Target, a DUF306 domain-containing protein from Croceivirga radicis: MADKNAKQEAKKIEIDPKKKATKTEVGTANIHDIWILERIDNVAANEVFTNKEAPFLEVNTKTKRLMGTTGCYEYYSNLKLDGHKISLSEFVSMEKACNQELSIEKEFLNQLKQIDSFSVAPLKLIFSTKEKNILEFKKVD

Starting binder, a 71-residue minibinder: MIEFDEYGEEFNEEERRAFRQFERDFEELLRERRRASGERRRELEDRMDRLYEGYIERMKELKRRRRRRRQ

Here is the predicted structure of the unmutated complex.
């Protein structure tokens, strides 16, 4: 099987309905959860976030909201899900008084506002943007 | 300090006032939610959601007024 057969199809399969088999044994692959950033554009979050806590987010598919914190920013947004597509709208961020090393937090928020697709597994959530940014999260609980 | 809308335009005075009020109220609810569990936590989440909806509605109205003034 060539290196190529997998590009688009593999991504869909990765987040796809085979979940039925994995749901019963490992836990449910459900985006409705609390997630903590593990990697941003292939860089480990603990290498770039200064105050030792990586950004986290909570997804609520019942209310169609996404919220979280980067440490110095708290944020809240409308959320739309359609298959493996996701978009945020009416995004609000609120800066808290804290350490002034904010560039990576702002970069995270900028990428988060531009997400357009996701894949989810029982312990992992990946957001992608049209510009090929990748935000990788792990399940908190 | 300087807040911008989702299109990159700086908030006008009314918008900035609305944002600062929302920011204060929302941060208070977040603090309470961090200390809460069970039904209290869910109640606080409902209040946060209603506060957000009201804020978004207010901002849309203010944006409509700004557009009318520009025409």
């Amino acid at each position: 099987m060539a290196d190529k057969n997998a590009k688009q199809e593999a991504k869909k399969i990765e987040i796809d309905p085979k979940k039925k088999a994995t749901k019963t044994e490992v836990g449910t692959a459900n985006i409705h959860d609390i997630w903590i950033l593990e990697r941003i554009d292939n860089v480990a979050a603990n290498e770039v976030f200064t105050n030792k806590e990586a950004p986290f987010l909570e997804v609520n598919t019942k209310t169609k909201r996404l919220m979280g914190t980067t440490g110095c920013y708290e944020y809240y947004s409308n959320l739309k899900l359609d298959g493996h597509k996701i978009s945020l709208s009416e995004f609000v961020s609120m800066e808290k008084a804290c350490n002034q090393e904010l560039s990576i937090e702002k970069e995270f928020l900028n990428q988060l506002k531009q997400i357009d697709s996701f894949s989810v597994a029982p312990l992992k959530l990946i957001f992608s943007t049209k510009e090929k940014n990748i935000l990788e999260f792990k399940k908190v609980d | 300090m300087i807040e911008f809308d989702e299109y990159g335009e700086e908030f006008n005075e009314e918008e900035r006032r609305a944002f600062r009020q929302f920011e204060r109220d929302f941060e208070e609810l977040l603090r309470e939610r961090r200390r809460a569990s069970g039904e209290r936590r869910r109640e606080l989440e409902d209040r946060m959601d209603r506060l957000y909806e009201g804020y978004i509605e207010r901002m849309k109205e203010l944006k409509r007024r700004r557009r009318r003034r520009r025409q």

The site lies mainly on the target's β-strands, where M67, Y76, V92 and M94 offer nonpolar surface among the charged E58, R65, E74 and E90. The binder sets two helices against it, preceded by an N-terminal loop. All structures and outcomes here are computed predictions, and none has been measured.

The first candidate carries E27K+D49K+I56V+K60R. Binder E27 lies near the like-charged target E74, D49 forms a salt bridge with target R65, and I56 and K60 both meet target E90. These mutations are predicted to weaken binding greatly, and no reliable pose emerges. K49 would face R65 with the same charge, a plausible cost, but its effect cannot be separated from the others.

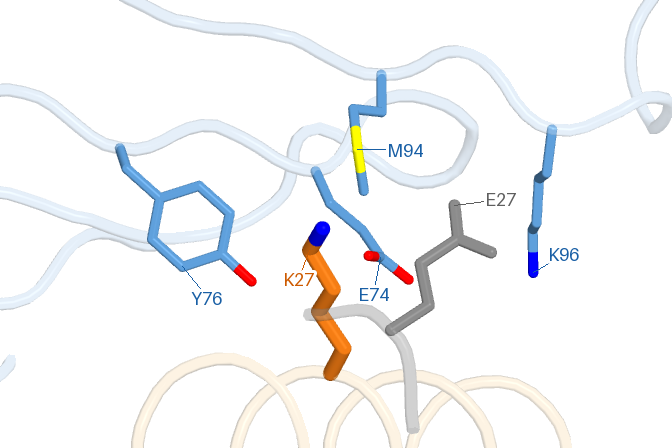
E27K near target E74, Y76, M94 and K96, with the old side chain gray, the new one orange and target residues blue. Only one of the repeated predictions is pictured each time, with dashes for its possible hydrogen bonds; a bond that most other predictions lack is treated as absent in the text.

In E6L+M48L+Y55F+M59L, binder E6 grazes target E90, M48 rests on target M67, Y55 rests on target V92, and M59 has no lasting partner. This candidate is expected to bind much more weakly than the parent sequence. The model cannot place it with confidence, so the responsible mutation is unknown.

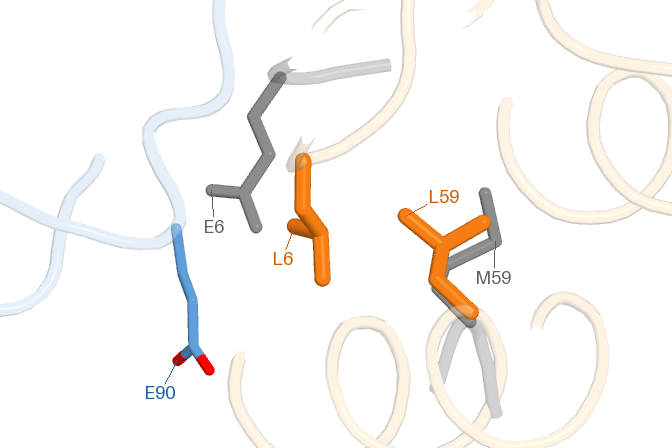
E6L and M59L near target E90, overlaid on the parent's pose.

E23V+Y52W changes both helices. Binder E23 lies against target M94, while Y52 contacts target R65, Y76 and S77 and hydrogen-bonds to the backbone of N78 and E90. The pair appears to impair modeled binding severely, leaving no dependable pose. Tryptophan is bulkier and lacks tyrosine's hydroxyl, so it may fit poorly, though E23V could also contribute.

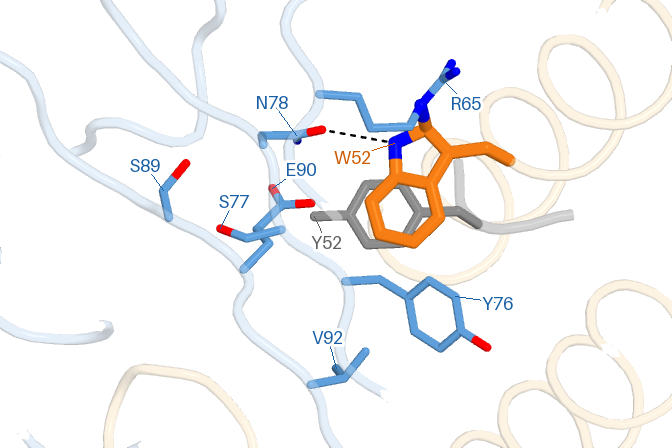
Y52W among target R65, Y76, S77, N78, E90 and V92.

E53D shortens a helix 2 side chain that forms a salt bridge with target R65. It is predicted to leave the binder about as sticky as before, and is not kept. Aspartate preserves the bridge, suggesting that either acid can reach. Nearby, binder Y52 trades target S77 for N78, and Y55 loses V92.

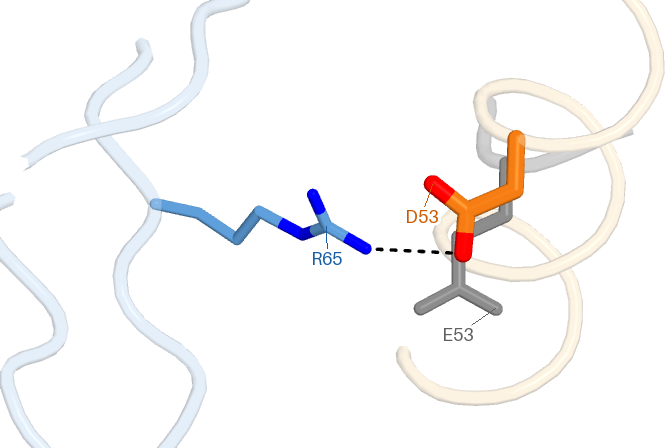
E53D beside target R65.

Y55V removes the helix 2 ring that touches target V92. It is expected to weaken the complex greatly, and no convincing pose remains. The V92 contact alone hardly explains this, since the previous candidate loses it without penalty. The ring may support the binder's own packing, or β-branched valine may suit the helix poorly.

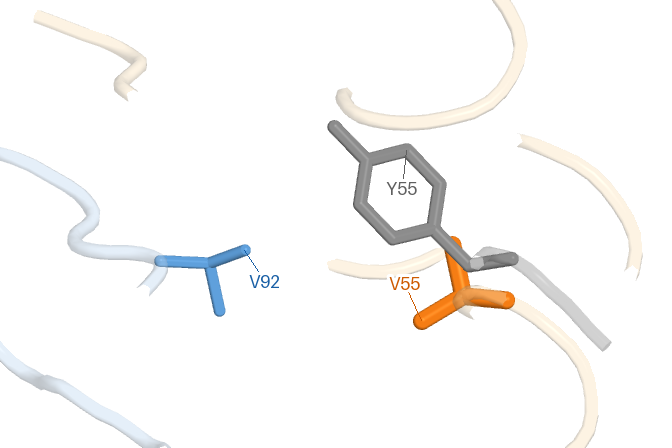
Y55V beside target V92.

D49E lengthens the binder's other acid paired with target R65. This is probably a neutral change for predicted binding, and the parent sequence stands. Glutamate keeps the salt bridge and packs against target T63 and R65, with no evident return on the added contact.

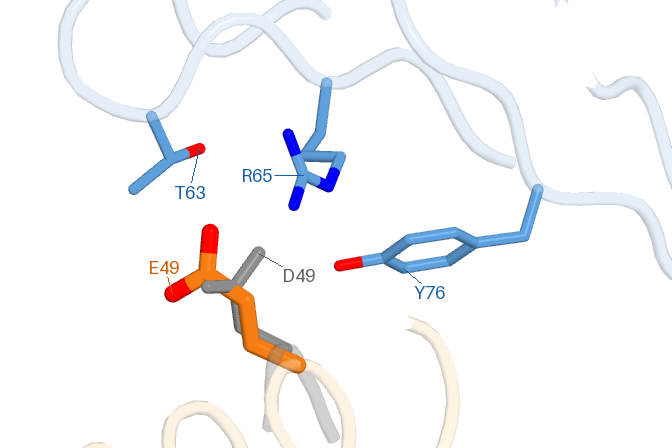
D49E near target T63, R65 and Y76.

D5S+D49G replaces binder D5, a loop residue with no lasting target contact, and the same R65-paired D49. The mutations are predicted to strengthen binding greatly, and this candidate becomes the parent sequence. S5 hydrogen-bonds to the backbone of target S93, G49 only brushes R65 and Y76, and binder Y52 gains contact with N78 and V92. Serine may anchor the loop while glycine lets the helix settle, but neither is tested alone.

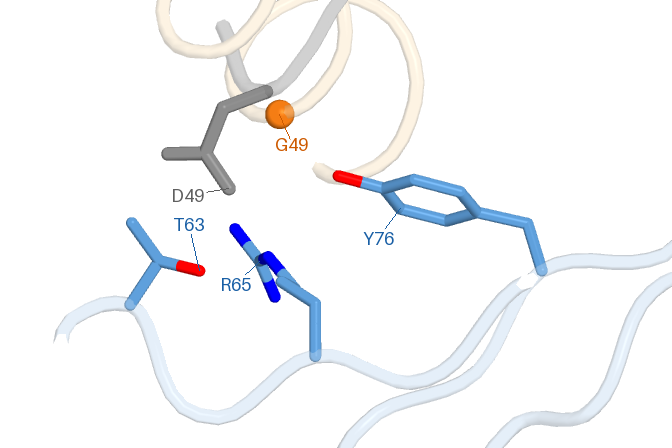
D49G near target T63, R65 and Y76.

In F4I+F26L+R33Y+K60W, binder F4 lies on target E90, F26 on Y76 and M94, R33 pairs with E58 and touches M67, and K60 pairs with E90. The candidate is computed to bind far more weakly than the parent sequence, with no trustworthy pose. Giving up both phenylalanine rings and both positive charges offers several possible causes.

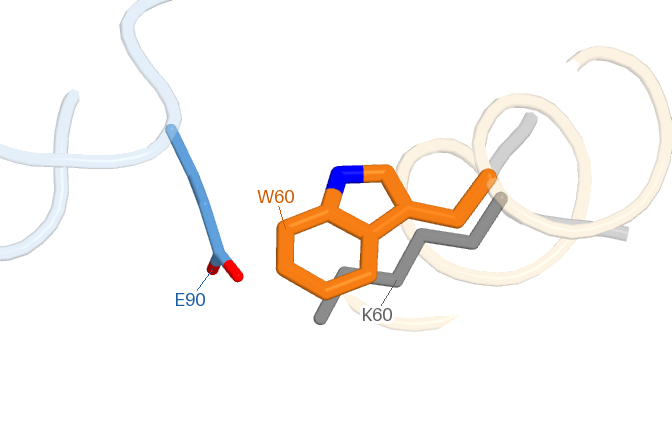
K60W beside target E90, overlaid on the parent's pose.

E53D returns, now alongside S5 and G49, again changing the binder's partner for target R65. Here it appears to enhance modeled binding, and it joins the parent sequence. The salt bridge persists, binder Y52 loses contact with R65, and binder E45 approaches the like-charged target E58. These contacts do not explain the gain, but the two tests suggest that a mutation's value depends on its surroundings.

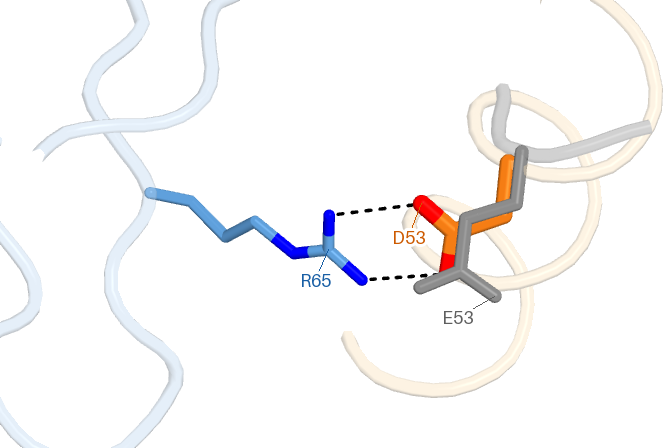
E53D and target R65 in the binder carrying G49.

M1V+I2Q+E3D+E6G rewrites loop positions that have no steady hold on the target. It makes the binder stickier in the model and becomes the parent sequence. V1 packs against target L88, S89 and K113, and D3 forms a salt bridge with K113. Binder Q2 and F4 make backbone hydrogen bonds with target F91, S5 adds a bond to the S93 side chain, and Y7 bonds to the E95 backbone. G6 has no steady partner. The loop seems to lie along the target like an added strand, a gain that belongs to the set as a whole.

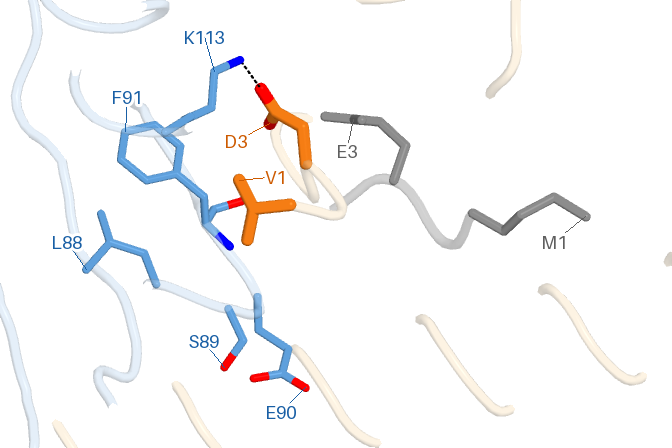
M1V and E3D near target L88, S89, E90, F91 and K113, with the earlier binder overlaid on the new pose.

D3W+R33Y replaces binder D3, paired with target K113, and R33, which pairs with target E58 and touches M67. It is expected to weaken the complex and is set aside. Y33 hydrogen-bonds to E58 and still touches M67, while binder R41 takes up a salt bridge with E58. W3 finds no partner, V1 leaves L88 and S89, and Q2 loses its bond to F91, so the loosened loop is the likelier cause.

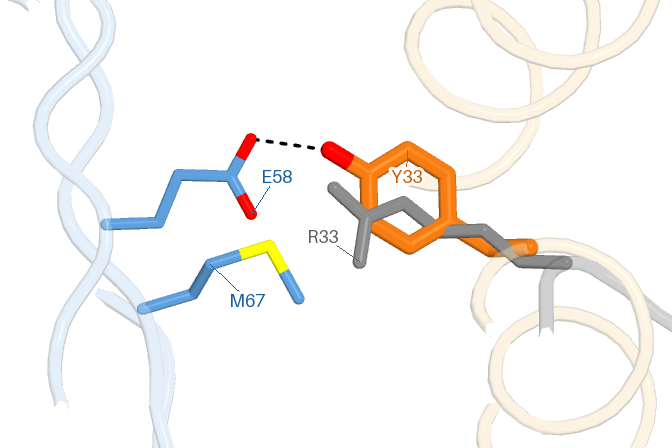
R33Y beside target E58 and M67.

D3M changes only the binder's partner for target K113. The result is probably a much worse binder, by the model's estimate. M3 makes no stable contact, and V1 loses target L88, S89 and K113. As with tryptophan, removing the charge seems to release the loop's tip. Yet the original E3 had no steady contact either, so charge alone may not suffice.

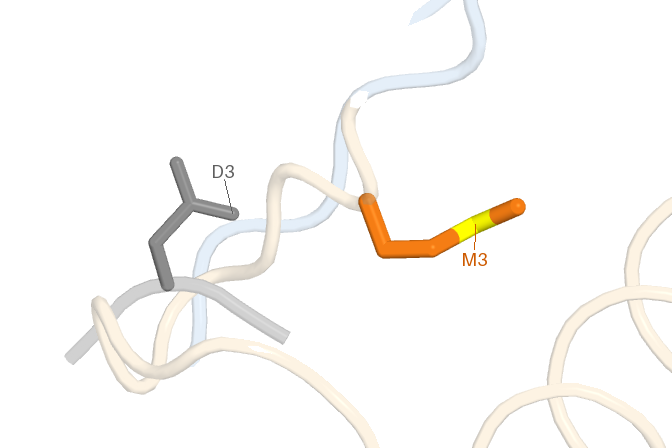
D3M, with the earlier binder overlaid on the new pose and no target residue close enough to draw.

E27Q neutralizes the helix 1 acid near target E74. It is predicted to leave binding essentially unchanged and is not adopted. Q27 hydrogen-bonds to E74 and the E95 backbone and touches M94. The contacts look more favorable, but the original repulsion may cost little, perhaps because water screens it.

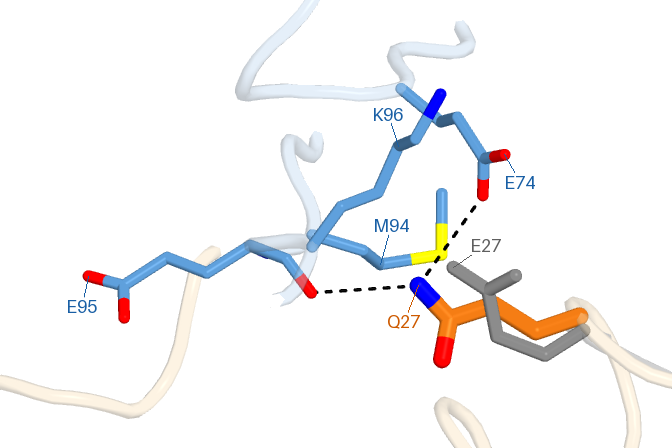
E27Q near target E74, M94, E95 and K96.

F4K replaces the loop residue that lies on target E90 and shares a backbone hydrogen bond with F91. This candidate is computed to bind more weakly than the parent sequence. The pose shifts, K4 finds no steady partner despite being opposite in charge to E90, and V1 loses its contacts. The ring's packing probably helps hold the backbone in place.

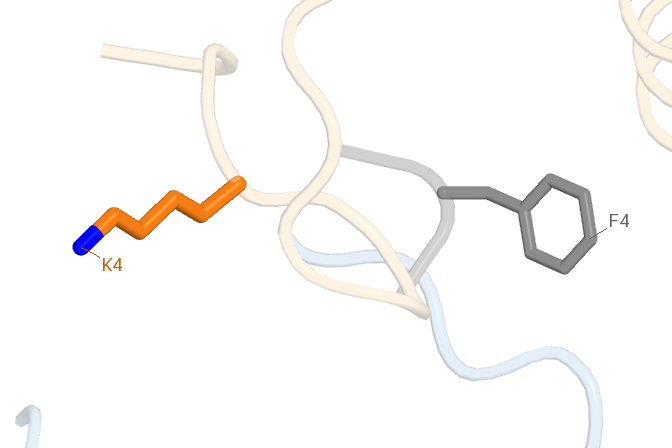
F4K, with the earlier binder overlaid on the new pose and no target residue near enough to show.

F4W puts a larger ring at the same position against target E90 and F91. It appears to leave modeled binding unaffected, and the parent keeps F4. W4 retains both the packing and the backbone bond, consistent with a preference for a flat aromatic surface, with no reward for extra size.

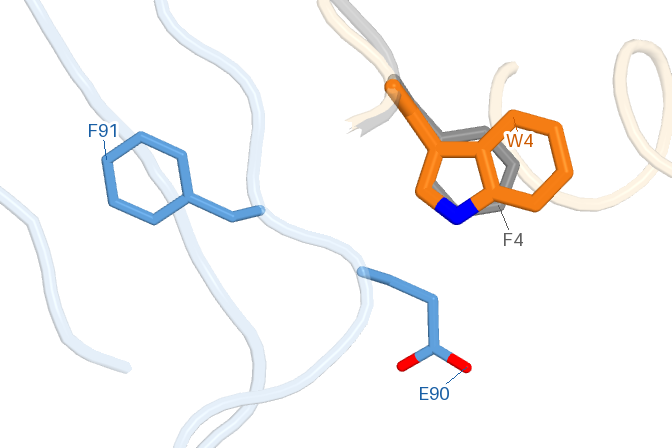
F4W beside target E90 and F91.

M48Y+Y52H changes binder M48, on target M67, and Y52, which contacts target Y76, S77, N78 and V92 and bonds to the N78 and E90 backbone. The model finds this binder less sticky toward the target. Y48 touches M67 and Y76, but H52 keeps only Y76 and the bond to E90. The shorter histidine probably fills tyrosine's place incompletely, although M48Y may share the cost.

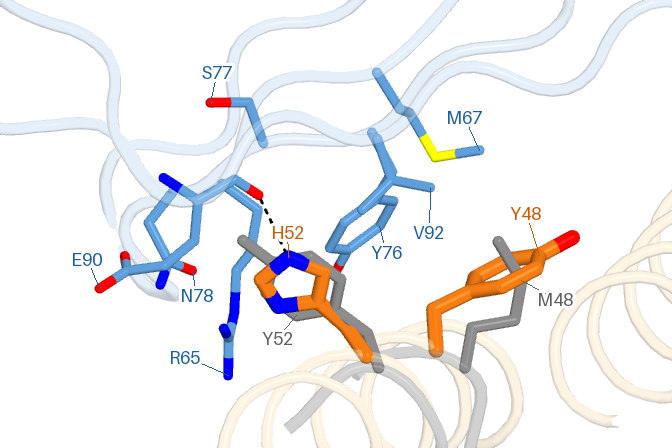
Y52H and M48Y among target R65, M67, Y76, S77, N78, E90 and V92.

F19L+D53S alters binder F19, which covers target V92 and M94, and D53, paired with target R65. It is expected to weaken the complex greatly. L19 loses steady contact, S53 offers R65 a hydrogen bond in place of the salt bridge, and binder Y7 loses its bond to E95. Reduced nonpolar coverage and lost charge pairing could both matter.

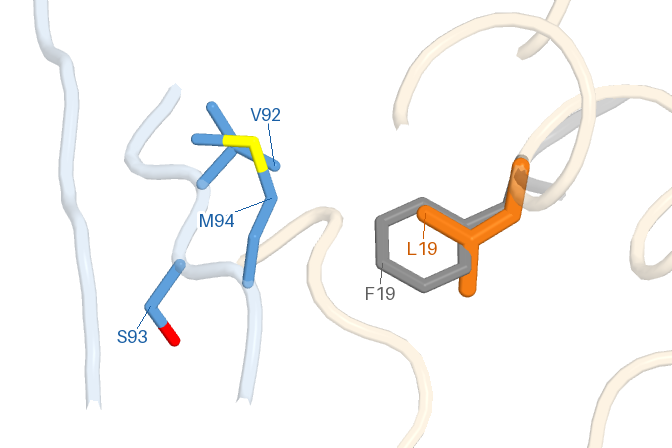
F19L near target V92, S93 and M94.

The best design overall carries M1V+I2Q+E3D+D5S+E6G+D49G+E53D. It has a confidently modeled interface and is predicted to bind far better than the starting binder.

Final sequence: VQDFSGYGEEFNEEERRAFRQFERDFEELLRERRRASGERRRELEDRMGRLYDGYIERMKELKRRRRRRRQ

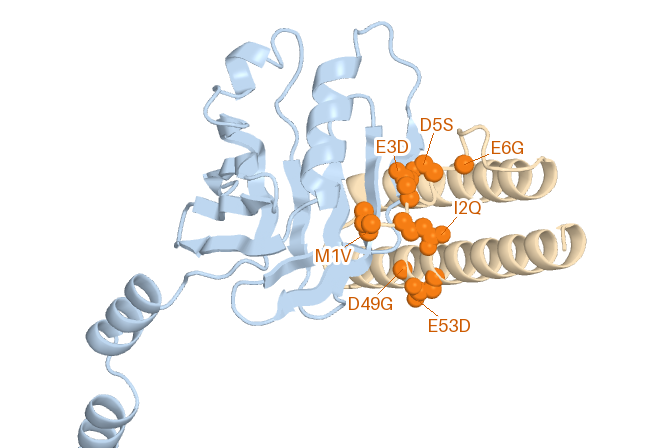
The final complex, with the target pale blue, the binder pale orange and side chains that differ from the start as orange spheres.

The predictions favor a binder whose N-terminal loop pairs with the target backbone at F91, S93 and E95. That loop does best with aspartate at position 3 for target K113 and an aromatic ring at position 4 over E90, accompanied by V1 against L88 and S89 and a small polar serine at position 5.

On the helices, the favored design covers target V92, M94 and Y76 with F19, F22 and F26, and sets M48 on M67. Y52 combines packing with hydrogen bonds to the target backbone, next to a minimal glycine at position 49. D53, R33 and K60 complement target R65, E58 and E90, though many of these helix positions are never tested singly.

The clearest things to avoid, according to the predictions, are a nonpolar residue at position 3, lysine at 4 and valine at 55. Replacing F19 or Y52 also looks risky, on the evidence of combined mutations. Extra contacts from E27Q or D49E, and extra bulk from F4W, bring no predicted gain.